Substitutions in an antibody Fv designed against an archaeal HEPN domain-containing protein

The target was a HEPN domain-containing protein from Archaea, possibly a single domain of it. Its site was a largely helical surface with adjoining loops.

Target sequence: MNERIKRPDTKNALSIVNAAERELNYTLKLPVNEESAFNVIRNIYECFRMLGDARLVSKGINSQDHIEQIKELETIQVKTDRPIKLINALRRIRHNINYYGYIPSKAEAEDAISIAKACFSPILESIREEMK

Starting Fv: VH: QVQLVESGGGVVQPGRSLRLSCAASGFTFSKDAMHWVRQAPGKGLEWVAVISLKGDKKYSVDSVKGRFTISRDNSKNTLFLQMNSLRAEDTAVYYCAKLSQKGITEATMDVWGQGTTVTVSS VL: QSVLTQPPSVSAAPGQKVTISCSGSSSVIRDNFFSWYQQLPGTAPKLLIYDDDDRLSGIPDRFSGSKSGTSTTLGITGLQTGDEADYYCGTGLGSSPAHVFGGGTKLTVL

Co-folded model of the target and the binder:
């Protein structure tokens, strides 16, 4: 990981945040069934990863590590309707898909949607406030 | 109810082969990744290999790579470990284990068989 | 070689509390979810704790898991002679399909 100190890049971070929000809004409109569950979960995970990436970019940190990007969100001090640590469940489901060929159920996609609805906006707004 | 039963262990000379089997019951075998874990006499647990749900992705610890092959037959609810070119250091109890689907944990082995013993000696 | 380090042995009297540590790099401990396994003499390992601190159904509440900094810990209260066993921590690594176990800890109930 290159951790050279760089100038914080607020314009790029805001662009990433806005892209993540647009992608989540689209994803939440998709039909949820056994066929779509895999893509719904992957898309929701990516949206959270992008928020973590944006926060690191806003601090001048260039990370390519998905785990580091997700863990960045856990340091945010904000109230959410479900624990922020549950975003790790999405990362773990993606791991199982990639390595074991796991096929998630509709119920797992519905839970991923619940996590997104509980956690995404509070995290996003917190990140936006940090960049003001 | 959920049960894994290993078989196929025995005493063999170095350089020979054995094929281990693990018969599964009480769960939908084809929906779970499966592991082999071994334990040398008086030693700790060592992960050996894992196989994906459909059997198309296989991974193993470096010390057995090229010698051991994990496989599965989902129509017969059976996991296999083909062990070729056996060495004395492969002497162990071999367990099959099922990957957990519970909660946010994907790396937990929630059901284990009773083990089958492989002894490699001259 | 040793991604996870456990003490080789611990001991305590019946009724007391014991803790068993499982140490690793801060990134390994921070980034992964840990399980604890009990292996009674002559038997297969049995899952006790998953997701760092969740007990498997049927496991008594005197078994607990916790995590901090560079270690994850199994706690056993109200120690009984039947708890005499080897205990292993284990995890999958998030960037790999591999699993790792700690070296195991032998618990003796004196």
């Amino acid at each position: 990981m290159n951790e050279r100190i760089k100038r914080p890049d607020t314009k790029n971070a805001l662009s990433i945040v806005n892209a993540a929000e647009r992608e989540l809004n689209y994803t939440l409109k998709l039909p949820v069934n056994e066929e779509s569950a895999f893509n719904v979960i992957r898309n929701i995970y990516e949206c959270f990863r992008m928020l973590g990436d944006a926060r690191l970019v806003s601090k001048g940190i260039n990370s390519q590590d998905h785990i580091e990007q997700i863990k960045e969100l856990e340091t945010i001090q904000v109230k959410t309707d479900r624990p922020i640590k549950l975003i790790n469940a999405l990362r773990r489901i993606r791991h199982n898909i990639n390595y074991y060929g796991y096929i998630p159920s509709k119920a797992e996609a519905e839970d991923a949607i619940s996590i997104a609805k509980a956690c995404f906006s509070p995290i996003l707004e917190s990140i936006r406030e940090e960049m003001k | 109810q959920v049960q894994l039963v290993e078989s196929g262990g025995g005493v063999v000379q170095p350089g020979r082969s054995l094929r281990l089997s693990c018969a599964a019951s009480g769960f939908t075998f084809s929906k779970d990744a499966m592991h082999w874990v071994r334990q040398a006499p008086g030693k700790g647990l060592e992960w050996v290999a894992v196989i994906s749900l459909k059997g198309d992705k296989k991974y193993s610890v470096d010390s057995v790579k090229g010698r051991f092959t994990i496989s599965r037959d989902n129509s017969k609810n059976t996991l296999f470990l083909q062990m070729n070119s056996l060495r004395a250091e492969d002497t162990a109890v071999y367990y099959c284990a099922k990957l957990s689907q519970k909660g946010i944990t994907e790396a937990t082995m929630d059901v284990w068989g009773q083990g089958t013993t492989v002894t490699v000696s001259s | 070689q040793s991604v996870l380090t456990q003490p080789p042995s611990v001991s305590a009297a019946p009724g007391q509390k014991v803790t068993i540590s499982c140490s690793g790099s801060s990134s390994v401990i921070r980034d992964n979810f840990f399980s604890w396994y009990q292996q009674l003499p002559g038997t297969a390992p049995k899952l006790l704790i998953y997701d760092d601190d969740d007990r498997l159904s049927g496991i008594p509440d005197r078994f607990s898991g916790s995590k901090s900094g560079t270690s994850t810990t199994l706690g056993i209260t109200g120690l009984q002679t039947g708890d005499e066993a080897d205990y292993y921590c284990g995890t999958g690594l998030g960037s790999s399909p591999a699993h790792v176990f700690g070296g195991g800890t032998k618990l003796t109930v004196l």

Residues were numbered sequentially along each chain, not by an antibody scheme. All structures and binding changes came from computational prediction, not measurement. Each variant was compared with the parent, the best design up to that point.

In the starting model, heavy-chain A33, V50, S52, L53 and L99 and light-chain P97 gathered around target Y100. Heavy-chain I104 touched target A89, while light-chain loops reached target R91, R92 and H95.

Variant 1 combined heavy-chain Q101E and E106D with light-chain P97W and scored far below the parent. Heavy-chain Q101 had rested on target Y102, and light-chain P97 on target Y99 and Y100. Tryptophan may have fitted poorly in place of the compact proline, but the variant could not be placed reliably on the target.

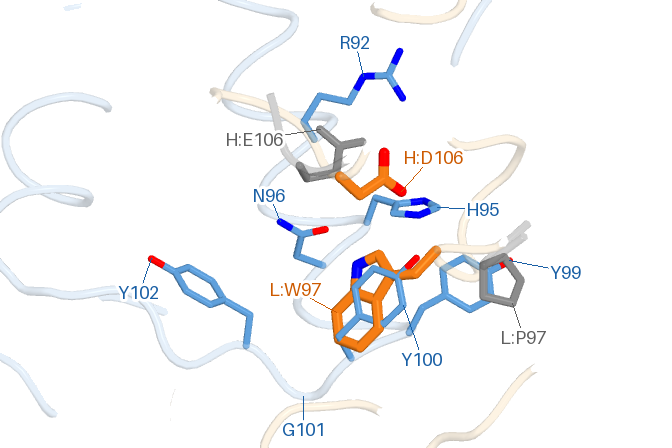
Light-chain P97W and heavy-chain E106D overlaid on the parent pose near target R92, Y99 and Y100, with old side chains gray, new ones orange and target residues blue. The close-ups each come from a single predicted structure, whose polar contacts are dashed; the text counts only contacts that most of the models share.

Variant 2, light-chain D31T and S96P, gave a predicted loss. Light-chain D31 had contacted target I67 and R91, and light-chain S96 had made a backbone hydrogen bond to target H95. Proline restricts the backbone and lacks an amide hydrogen, which might have disturbed that loop, although the new binding geometry was uncertain.

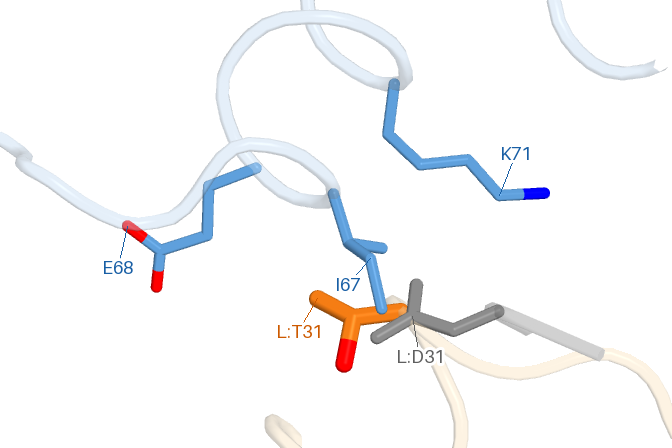
Light-chain D31T beside target I67, E68 and K71.

Variant 3 carried heavy-chain S52A, Q101D and I104K with light-chain P97M, and its predicted binding was much weaker. The replaced residues had lain against target A89, Y99, Y100 and Y102. Introducing charges beside these largely nonpolar groups was a plausible cost, but there was no dependable model to confirm it.

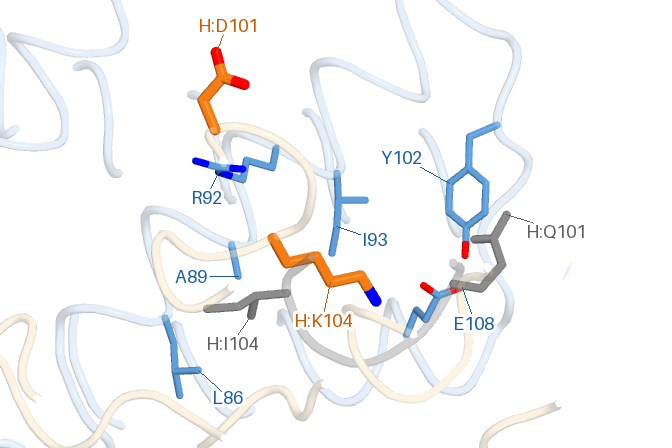
Heavy-chain I104K and Q101D with target A89, I93, Y102 and E108.

Variant 4, heavy-chain S52F and light-chain S95M, was predicted to destabilize the complex greatly. The serines had contacted target Y100 and Y99, respectively. Larger side chains may have crowded the tyrosines, though the new contacts could not be established. The starting design remained the parent.

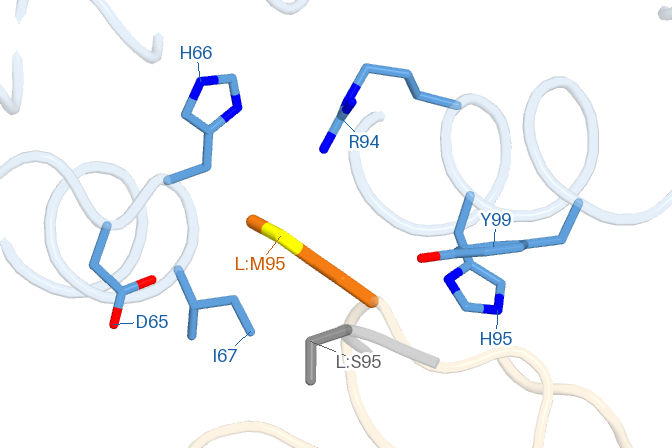
Light-chain S95M overlaid on the parent pose near target I67, H95 and Y99.

Variant 5 introduced heavy-chain L53I, E106L and T108G with light-chain G94L and scored above the parent. Light-chain L94 packed against target R91, R92 and H95, where glycine had offered only a backbone hydrogen bond. Heavy-chain L106 made a backbone hydrogen bond to target R92, which glutamate had only grazed. Heavy-chain I53 kept the backbone bond to target Y100 and reached target I103, while heavy-chain position 108 had no steady contact before or after. Salt bridges also formed to target D65 and K85. Added nonpolar packing probably helped, but no substitution was tested alone. All four were carried forward.

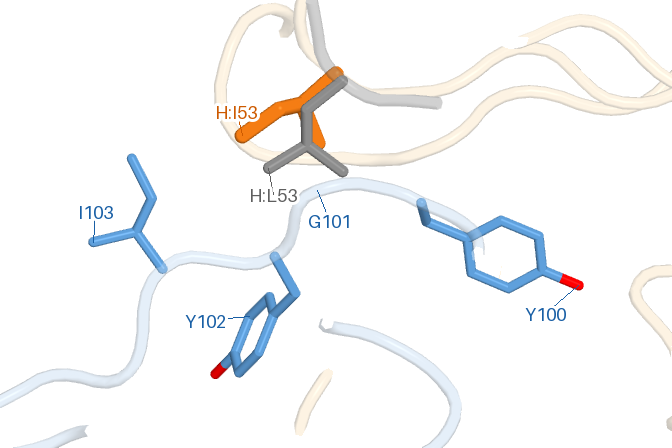
Heavy-chain L53I beside target Y100, G101, Y102 and I103.

In variant 6, heavy-chain V50D with light-chain L93P and L94V made predicted binding weaker. Heavy-chain D50 added a hydrogen bond to target Y100, and light-chain V94 retained leucine's partners. However, light-chain positions 93 and 96 lost their backbone bonds to target H95, and the salt bridge to target D65 disappeared. Loop distortion by proline or partial burial of aspartate may have outweighed the new bond.

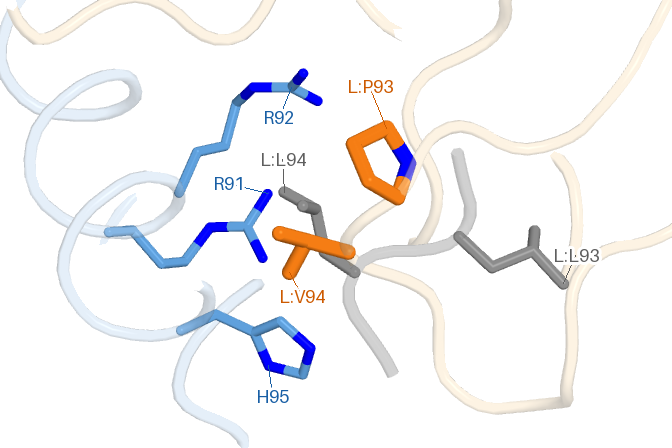
Light-chain L94V and L93P with target R91, R92 and H95.

Variant 7, heavy-chain S52L and I53Y with light-chain F33H, produced a large predicted loss. The heavy-chain pair had met the target loop around Y100 and G101, and light-chain F33 had covered target N88, A89 and R92. With no trustworthy pose, crowding of the loop and poorer packing by the more polar histidine remained only possibilities.

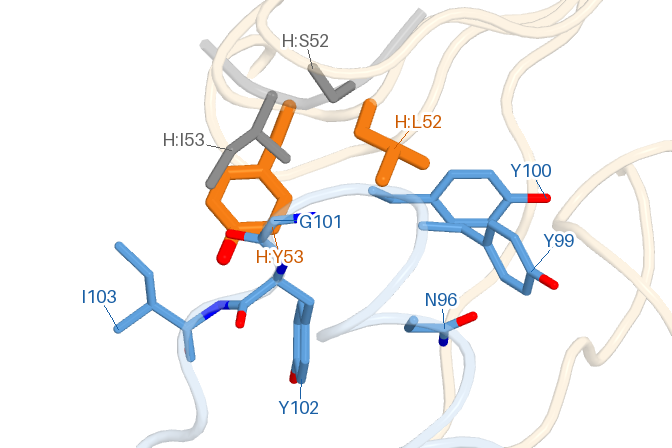
Heavy-chain I53Y and S52L overlaid on the parent pose near target Y100, G101 and I103.

Variant 8, heavy-chain I104V and light-chain G92Q, was predicted to stabilize the complex. Valine kept contact with target L90, I93, D111 and I115, exchanged target A89 for A112, and added a backbone hydrogen bond to target D111, perhaps because a shorter side chain let the loop settle closer. Light-chain Q92 lay against target H95 and hydrogen-bonded to target N96, where glycine had made no lasting contact. Either change could have contributed, and both entered the parent.

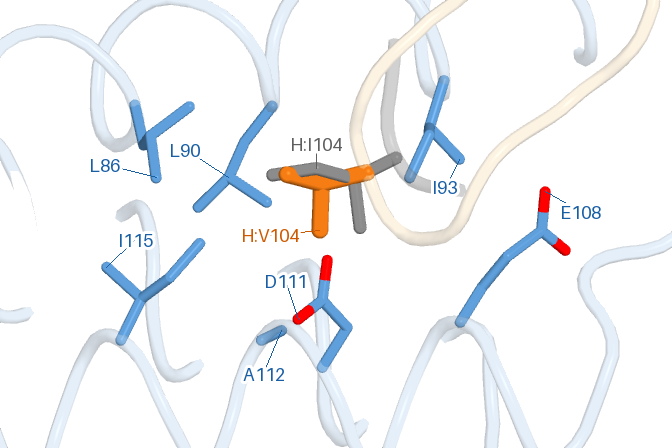
Heavy-chain I104V among target L90, I93, D111, A112 and I115.

Variant 9 paired heavy-chain S52Q with light-chain D31E and scored below the parent. Light-chain E31 preserved aspartate's contacts and added a backbone bond to target R92, but heavy-chain Q52 lost serine's contact with target Y100. The Fv shifted, and heavy-chain A33, V50 and I53 also lost interactions with that tyrosine, suggesting that glutamine fitted poorly there.

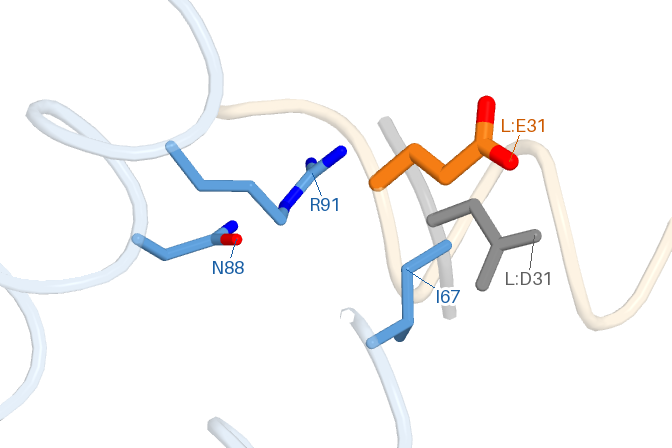
Light-chain D31E with target I67, N88 and R91.

For variant 10, heavy-chain Q101Y and light-chain D53Y, predicted binding was weaker. Heavy-chain Y101 stayed against target Y102 but traded a hydrogen bond with target E108 for one with target N96. Light-chain Y53 only brushed target K85, with which aspartate had formed a salt bridge. The aromatic rings apparently did not compensate for the lost interactions with these charged residues.

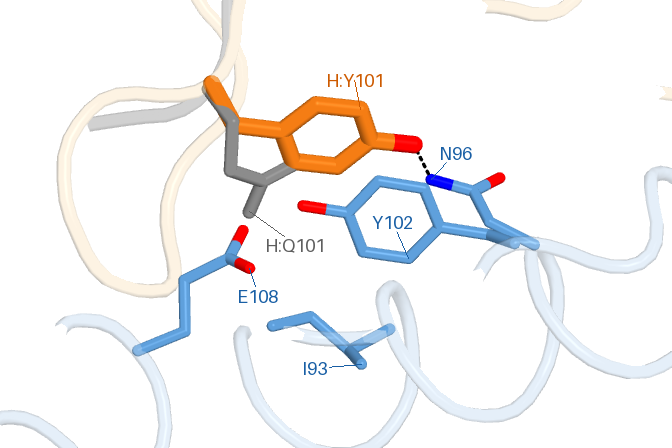
Heavy-chain Q101Y with target I93, N96, Y102 and E108.

Variant 11 combined heavy-chain I53Q and T105Q with light-chain A98G and gave a predicted gain. Heavy-chain Q53 gave up the backbone bond to target Y100, instead lying along target Y102 and I103 and hydrogen-bonding to the latter's backbone, a role suited to glutamine's length and polarity. Heavy-chain Q105 packed against target L86, which threonine had scarcely reached, while light-chain position 98 still lacked a steady contact. Heavy-chain K31 gained a salt bridge to target E34, and heavy-chain K57 met target Y100 as heavy-chain A33, V50 and S52 left it. The gain may have reflected this wider rearrangement, and all three substitutions were kept.

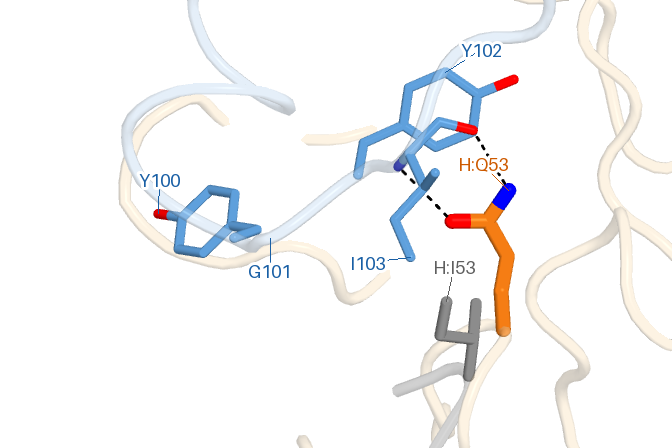
Heavy-chain I53Q beside target Y100, G101, Y102 and I103.

Variant 12, light-chain N32V, S95T and P97S, scored far below the parent. Valine could not reproduce asparagine's hydrogen bond to target R92. At target Y100, light-chain T95 made a packing contact in place of a backbone bond, and light-chain S97 lost proline's contact. Heavy-chain K31 and Q53 lost interactions too, so the disturbance seemed to spread across the interface.

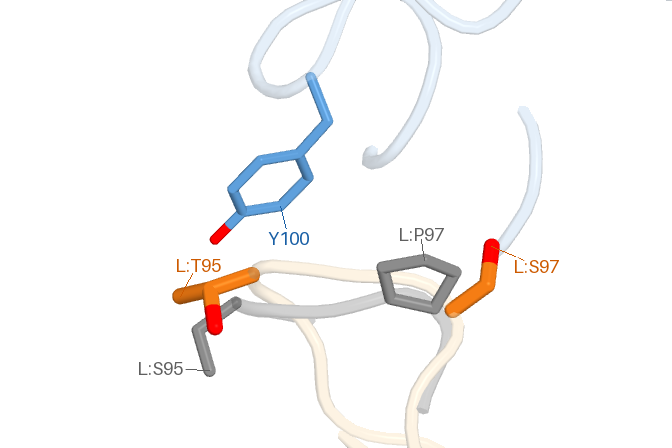
Light-chain S95T and P97S near target Y100, with the parent overlaid on the variant pose.

In variant 13, heavy-chain V104A and light-chain L93D were predicted to destabilize the complex greatly. Valine had nestled among target A89, L90, D111, A112 and I115, whereas alanine made only glancing contacts and lost the backbone bond to target D111. Light-chain position 93 was peripheral in both models, and the Fv shifted. Alanine was probably too small for this patch, although the added charge may also have mattered.

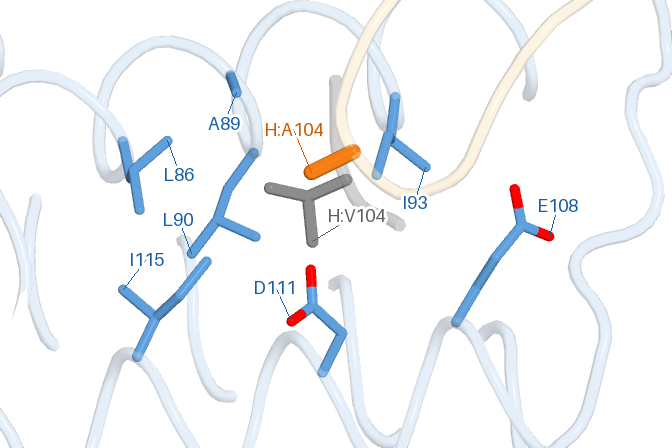
Heavy-chain V104A among target A89, L90, I93, D111 and I115.

Variant 14, heavy-chain Q53L and K57S, brought a large predicted loss. Leucine, the starting residue, lost glutamine's hydrogen bond to target I103 and hardly reached target Y102, while serine lost lysine's contact with target Y100. The salt bridge to target E34 also disappeared. The rearranged interface seemed to depend on one or both of these long polar side chains.

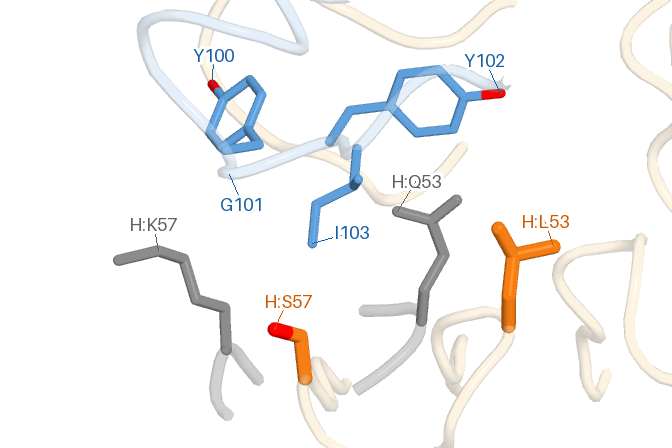
Heavy-chain Q53L and K57S with target Y100, Y102 and I103.

Variant 15 carried heavy-chain Y59L and G103I with light-chain R30D and L94K, and scored far below the parent. The heavy-chain positions had touched the target only lightly. Light-chain R30 had paired with target D65, and light-chain L94 had rested on target H95. Aspartate could have repelled target D65, and lysine could have been unfavorable near target R91 and R92, but the complex was too uncertain to tell.

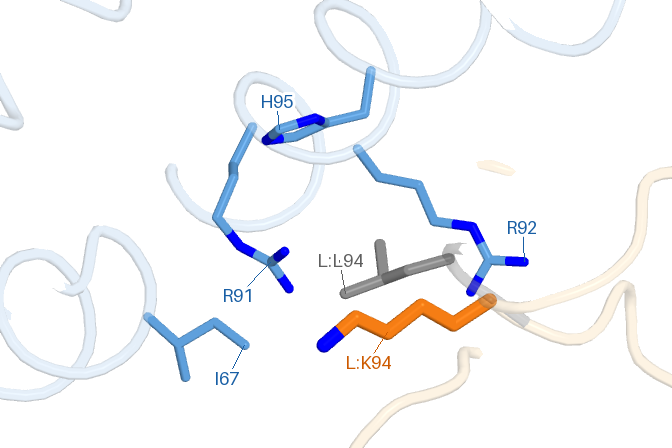
Light-chain L94K with target I67, R91, R92 and H95.

With heavy-chain K31L, Q53W and Q101R, variant 16 had much weaker predicted binding. Leucine removed the salt bridge to target E34, and tryptophan hydrogen-bonded to the target backbone at G101 instead of I103. Arginine gained a salt bridge to target E108 but lost packing on target I93. Light-chain N32 and D51 also lost their bonds to target R92 and K85, respectively, suggesting that the local gains came at the expense of the overall fit.

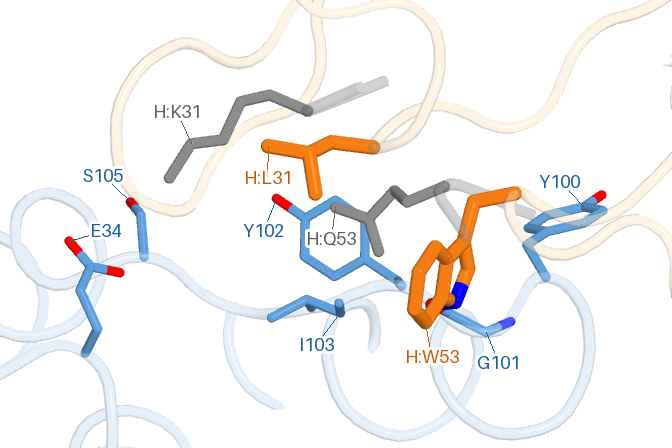
Heavy-chain Q53W and K31L with target E34, G101, Y102 and I103.

Variant 11 was the best design overall and scored far above the start, with a confidently predicted interface. It carried heavy-chain L53Q, I104V, T105Q, E106L and T108G, and light-chain G92Q, G94L and A98G.

Final Fv: VH: QVQLVESGGGVVQPGRSLRLSCAASGFTFSKDAMHWVRQAPGKGLEWVAVISQKGDKKYSVDSVKGRFTISRDNSKNTLFLQMNSLRAEDTAVYYCAKLSQKGVQLAGMDVWGQGTTVTVSS VL: QSVLTQPPSVSAAPGQKVTISCSGSSSVIRDNFFSWYQQLPGTAPKLLIYDDDDRLSGIPDRFSGSKSGTSTTLGITGLQTGDEADYYCGTQLLSSPGHVFGGGTKLTVL

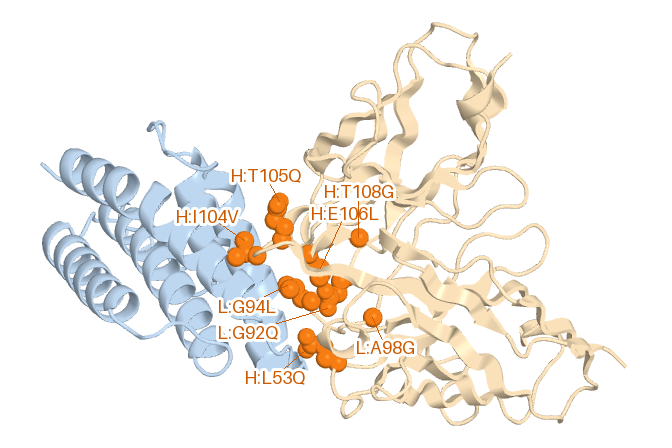
The final complex, with the target pale blue, the Fv pale orange and side chains that differ from the start as orange spheres.

The predictions favored a binder that covered the target helices while holding the Y100 to I103 segment, although substitutions always came in groups, so individual preferences were inferred. On the heavy chain, they favored a compact branched hydrophobe at 104 against target L90, A112 and I115, and leucine at 106 against target R92. Glutamine suited heavy-chain positions 53, 101 and 105, reaching target I103, Y102 and L86, respectively. On the light chain, they favored amides at 32 and 92 to hydrogen-bond with target R92 and N96, phenylalanine at 33 against the helix, leucine at 94 against target H95, and serines at 95 and 96 with proline at 97 beside target Y100. Complementary charges completed the interface: heavy-chain K31 with target E34, light-chain R30 with target D65, and light-chain D51, D53 and D54 with target K85.

The predictions disfavored variants that removed or reversed such charges, put alanine or lysine at heavy-chain 104 or large aromatics at heavy-chain 53, or introduced proline at light-chain 93 or 96. Every tested replacement of heavy-chain S52 or Q101, or of light-chain D31, S95 or P97, also accompanied a predicted loss.